Engineering an antibody Fv against a clostridial XRE family transcriptional regulator

A binder for this site on an XRE family transcriptional regulator from Clostridia faces a largely helical surface where hydroxyls, amides and charges lie among hydrophobic side chains. The problem is to cover the nonpolar groups without leaving polar ones buried and unpaired. All structures and outcomes here are computed rather than measured, and real binding may differ.

Target: MEVYKVIGCEMKNKGVTQTWVVNEANALDKSLNLTNNKLSAILSGKRKIAGEEFIALCRVLGLETHNFISKEKNASKAS

Starting Fv: VH: EVQLVESGGGLVQPGGSLRLSCAASGYTFTNSLIHWVRQAPGKGLEWIGGIDFNDLQTIFSPKFKGRFTISADTSKNTAYLQMNSLRAEDTAVYYCARQYGTPGLDYWGQGTLVTVSS VL: DIQMTQSPSSLSASVGDRVTITCRASSSDPYDEVHWYQQKPGKAPKLLIYSTDDLESGVPSRFSGSRSGTDFTLTISSLQPEDFATYYCQQRRGPLTFGQGTKVEIK

Numbering is sequential along each chain rather than by an antibody convention. H: and L: mark the heavy and light chains, and target residues carry no prefix. Each mutant is made from, and compared with, the best design so far, called the incumbent.

Mutant 1. With H:D52Q/L:Y31K applied, predicted binding is greatly reduced. In the incumbent, H:D52 in CDR-H2 hydrogen-bonds to T17 and T19, including the T19 backbone, while L:Y31 in CDR-L1 lies against R59. The mutant cannot be placed reliably. Glutamine may be too long for the threonine site, and lysine may repel R59, but their effects cannot be separated.

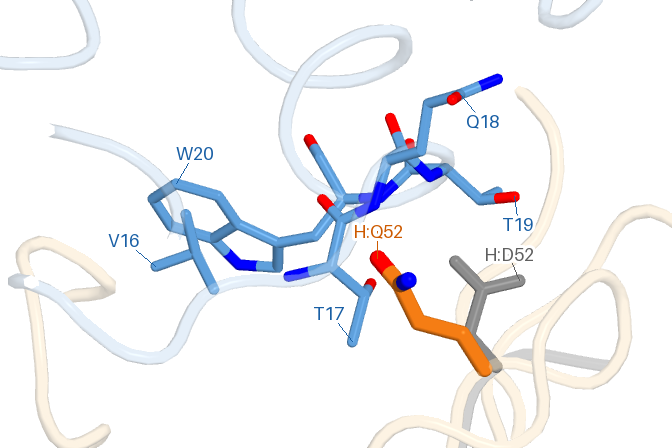
H:D52Q is overlaid on the incumbent's pose, with the old side chain gray, the new one orange, and target residues V16 through W20 blue. Throughout, dashed lines are the polar contacts of just the one model drawn; the text counts only contacts that most of the models share.

Mutant 2. Following H:D55N/H:P103L, the Fv is expected to bind much more weakly. H:D55 in CDR-H2 only grazes Q18, whereas H:P103 in CDR-H3 rests on the helical residues N23, E24 and A27. No convincing complex emerges afterward. Losing the compact, rigid proline is a plausible cause, although the lost charge may also matter.

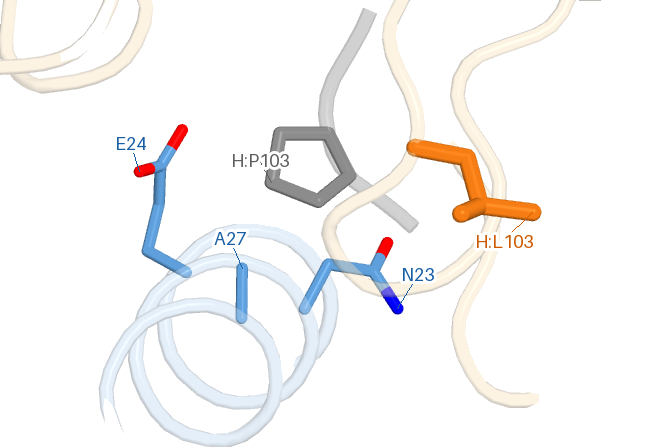
H:P103L is overlaid on the incumbent's pose beside target residues N23, E24 and A27.

Mutant 3. H:Q99E weakens predicted binding. This CDR-H3 glutamine skims W20 and N23. Glutamate forms a hydrogen bond to N23, and L:R92 gains contact with W20. These gains do not explain the decline, which might reflect the cost of partly burying a charge.

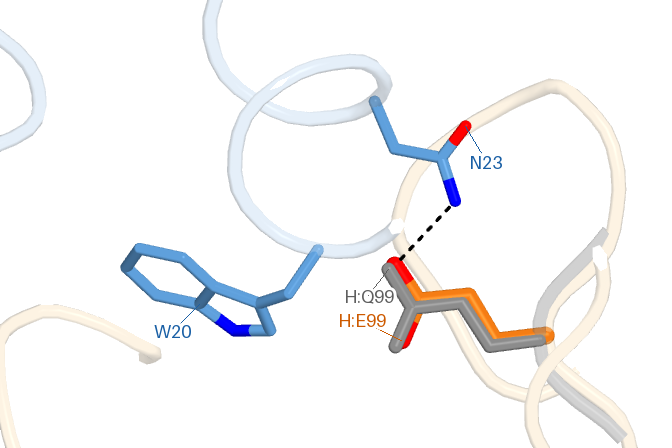
H:Q99E is shown with target residues W20 and N23.

Mutant 4. In this binder, L:R93S boosts modelled binding and is carried forward. The CDR-L3 arginine donates a hydrogen bond to the R59 backbone, while serine makes no lasting contact. Its neighbour L:R92 now meets W20, but that also happens in mutant 3, so the contacts leave the improvement largely unexplained.

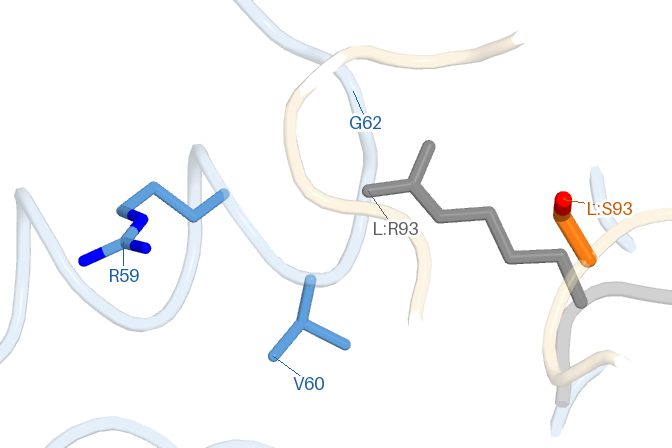
L:R93S is shown with target residues R59, V60 and G62.

Mutant 5. H:G101L/H:T102S appears, in the prediction, to impair binding severely. Both CDR-H3 positions merely brush N23 before and after, and L:R92 gains contact with V60. Nothing there accounts for the loss, so altered loop shape is one possibility.

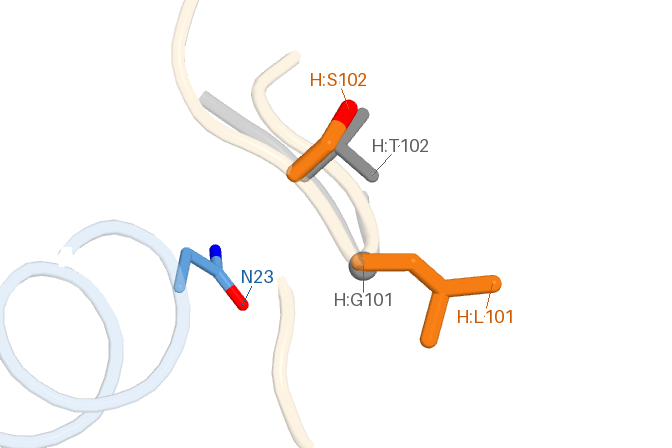
H:G101L/H:T102S is shown with target residue N23.

Mutant 6. With H:T102S applied alone, computed binding is again greatly reduced. Contact with N23 stays marginal, and L:R92 gains a hydrogen bond to the V60 backbone. Threonine's branched side chain may help shape CDR-H3 in a way serine cannot. This change could suffice to explain mutant 5, leaving the effect of H:G101L unknown.

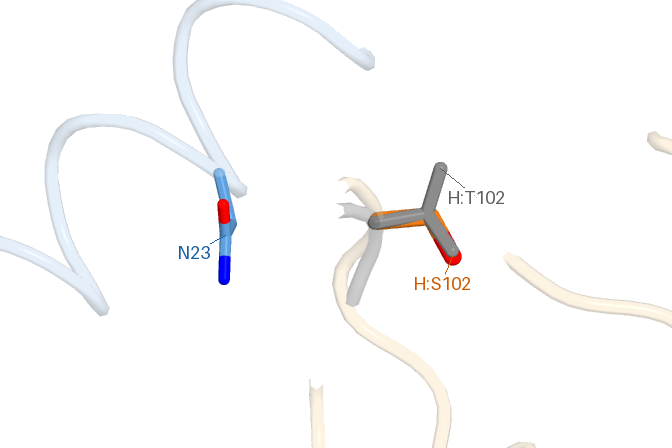
H:T102S is shown with target residue N23.

Mutant 7. Following L:Y31M, the Fv is predicted to bind far more weakly. Tyrosine lies against R59, whereas the methionine mutant has no dependable docking. A flat aromatic ring probably supports the arginine better than a flexible chain does, so hydrophobicity alone seems insufficient.

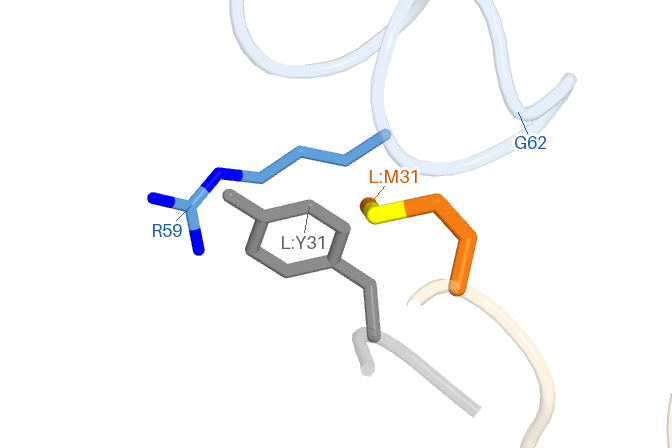
L:Y31M is shown with target residues R59 and G62.

Mutant 8. H:L33N/L:Y31H sharply weakens predicted binding. H:L33 in CDR-H1 covers T19 and W20, and L:Y31 meets R59. With both replaced, the binding geometry becomes uncertain. Asparagine is presumably a poor partner for the tryptophan, and histidine offers R59 a smaller ring, but either change could be responsible.

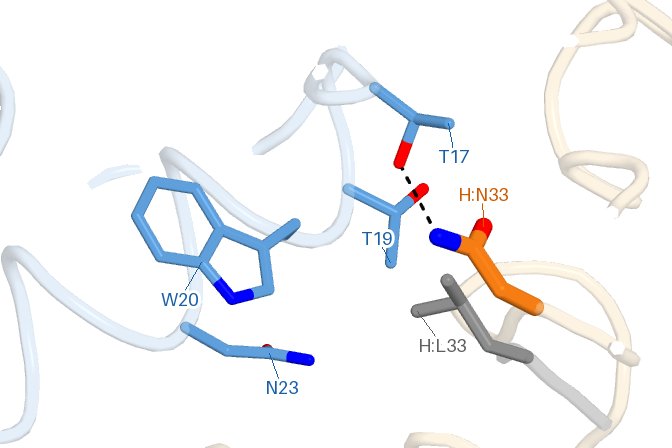
H:L33N is shown with target residues T17, T19, W20 and N23.

Mutant 9. In this binder, H:S32G/H:G101D greatly reduces expected binding. H:S32 in CDR-H1 scarcely reaches T19, as H:G101 scarcely reaches N23, yet the mutant yields no trustworthy complex. Adding a glycine to one loop and removing one from another may disturb either backbone, and the new charge may also be costly.

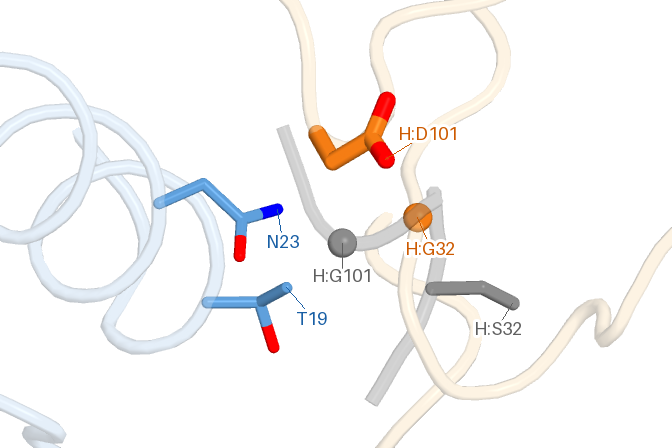
H:S32G/H:G101D is shown with target residues T19 and N23.

Mutant 10. H:Q99E/L:E33L appears to improve modelled binding, and both changes join L:R93S in the incumbent. H:E99 again hydrogen-bonds to N23. In CDR-L1, a glutamate that hardly reaches L28 gives way to a leucine seated on A27 and L28, plausibly a better match for these nonpolar residues. L:Y31 gains contact with L28 and H:I59 with G15, while L:R92 hydrogen-bonds to the W20 backbone. H:P103 and L:R92 lose their packing against E24.

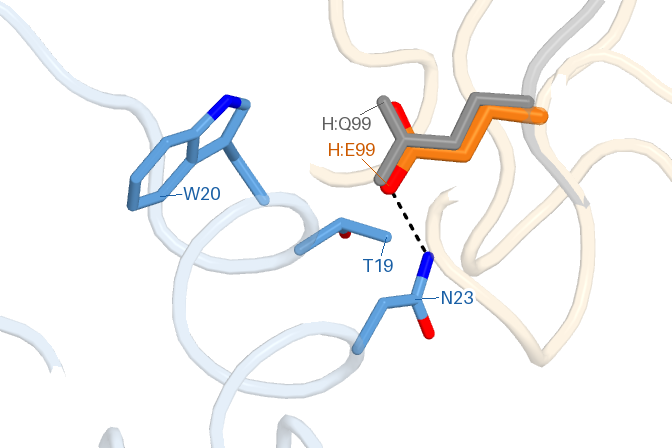
H:Q99E is shown with target residues T19, W20 and N23.

Mutant 11. With the reversion L:L33E applied, predicted binding is greatly reduced. Removing the leucine from A27 and L28 leaves no well-defined complex, even with H:E99 present. This isolates the leucine as important to mutant 10, probably because a carboxylate is poorly suited to that hydrophobic patch.

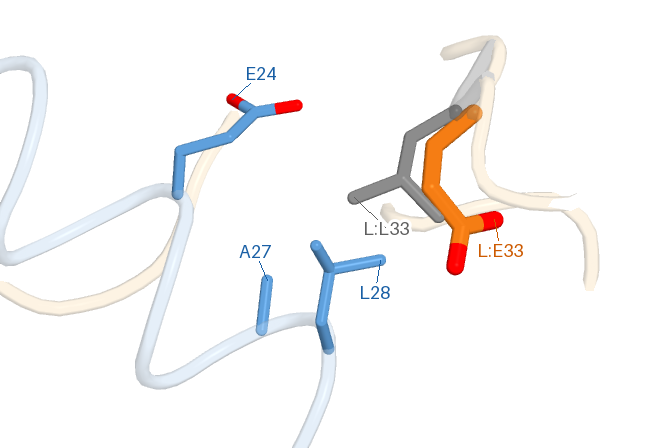
L:L33E is overlaid on the incumbent's pose beside target residues E24, A27 and L28.

Mutant 12. Following L:S93R, the Fv is expected to bind more strongly, and it becomes the incumbent. Where serine has no stable partner, arginine hydrogen-bonds to the backbones of R59 and V60. H:P103 and L:R92 also regain their packing against E24. The preference is opposite to that in mutant 4, suggesting that H:Q99E/L:E33L creates a setting in which arginine fits better.

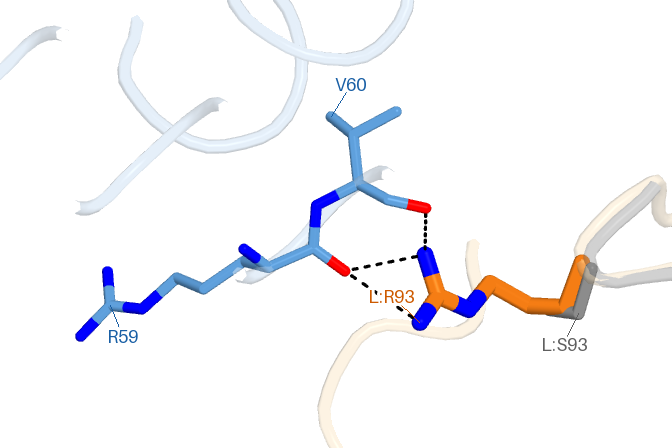
L:S93R is shown with target residues R59 and V60.

Mutant 13. L:L33Y severely weakens computed binding. Tyrosine keeps the contacts with A27 and L28 and adds packing and a hydrogen bond at E24. However, L:Y31 loses L28, and L:R93 loses its bond to V60. The larger ring may make its own contacts at the expense of the surrounding fit.

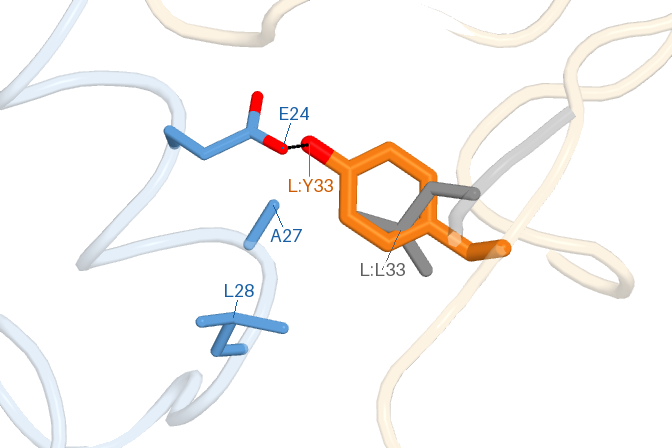
L:L33Y is shown with target residues E24, A27 and L28.

Mutant 14. In this binder, H:N31S does not appreciably alter predicted binding, and the incumbent stands. Asparagine and serine at this CDR-H1 position both hydrogen-bond to N36, so either small polar group seems adequate.

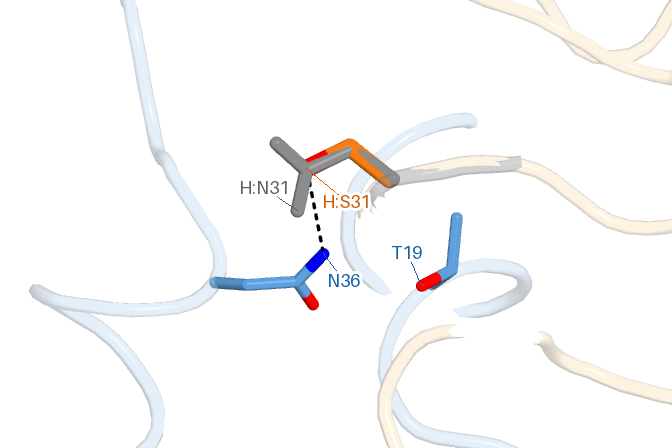
H:N31S is shown with target residues T19 and N36.

Mutant 15. L:L33A appears to impair modelled binding. Unlike leucine, alanine has no steady hold on A27 or L28. Contacts also lapse between L:Y31 and L28, H:W47 and W20, and H:I59 and T17. A methyl group is probably too short to fill the patch and keep the wider interface seated.

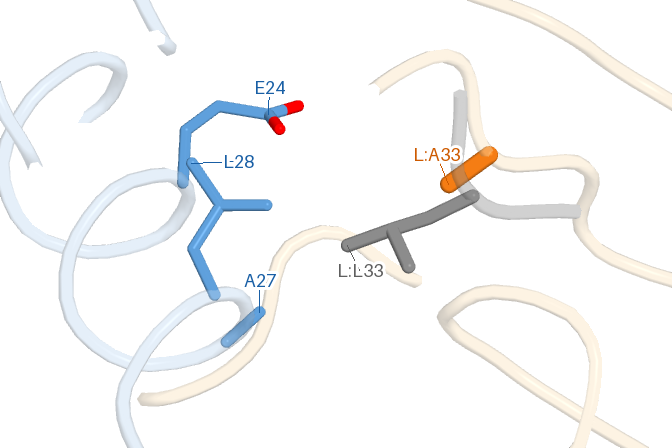
L:L33A is shown with target residues E24, A27 and L28.

Mutant 16. With H:T30A applied, predicted binding is roughly maintained, and the change is not kept. Neither side chain at this CDR-H1 position engages the target consistently, which probably explains the tolerance.

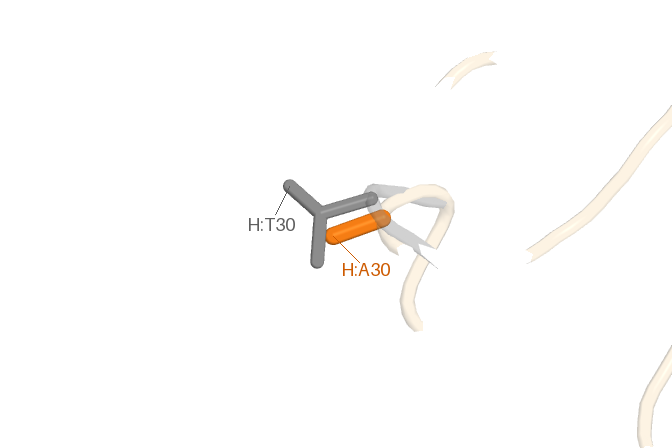
H:T30A is shown with no target residue close enough to draw.

The best design overall is mutant 12, which differs from the start by H:Q99E/L:E33L. Its complex is modelled with confidence, and its predicted binding is far better than that of the starting Fv.

Final Fv: VH: EVQLVESGGGLVQPGGSLRLSCAASGYTFTNSLIHWVRQAPGKGLEWIGGIDFNDLQTIFSPKFKGRFTISADTSKNTAYLQMNSLRAEDTAVYYCAREYGTPGLDYWGQGTLVTVSS VL: DIQMTQSPSSLSASVGDRVTITCRASSSDPYDLVHWYQQKPGKAPKLLIYSTDDLESGVPSRFSGSRSGTDFTLTISSLQPEDFATYYCQQRRGPLTFGQGTKVEIK

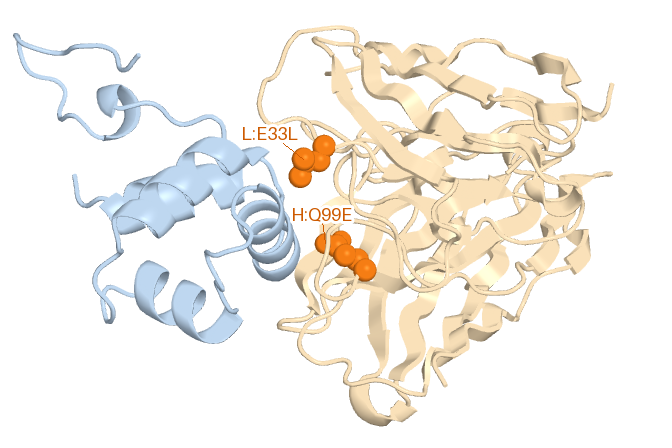
The final complex is shown with the target pale blue, the binder pale orange, and the side chains of H:Q99E/L:E33L as orange spheres.

For this target, the predictions favor a medium-sized aliphatic side chain over A27 and L28, where L:L33 outperforms glutamate, tyrosine and alanine. Beside it they favor the aromatic L:Y31 against L28 and R59. L:R93 suits the backbone of R59 and V60, although it beats serine only in the background containing H:Q99E/L:E33L. H:E99 pairs with N23, but it is unfavorable alone and has no isolated benefit.

The rest of the modelled interface surrounds W20 with H:H35, H:W47, H:I59, L:R92 and L:L96, places H:L33 on T19, and sets H:P103 against the helix. Polar groups have matching partners: H:D52 accepts hydrogen bonds from T17 and T19, asparagine or serine at H:31 serves N36, and L:R92 and L:D54 form salt bridges with E24 and K30, respectively. Most of these roles rest on contacts rather than single changes.

The predictions argue against negative charge or excess bulk on the A27 and L28 patch, against losing the ring of L:Y31, and against trimming H:T102 to serine, even though that residue hardly meets the target.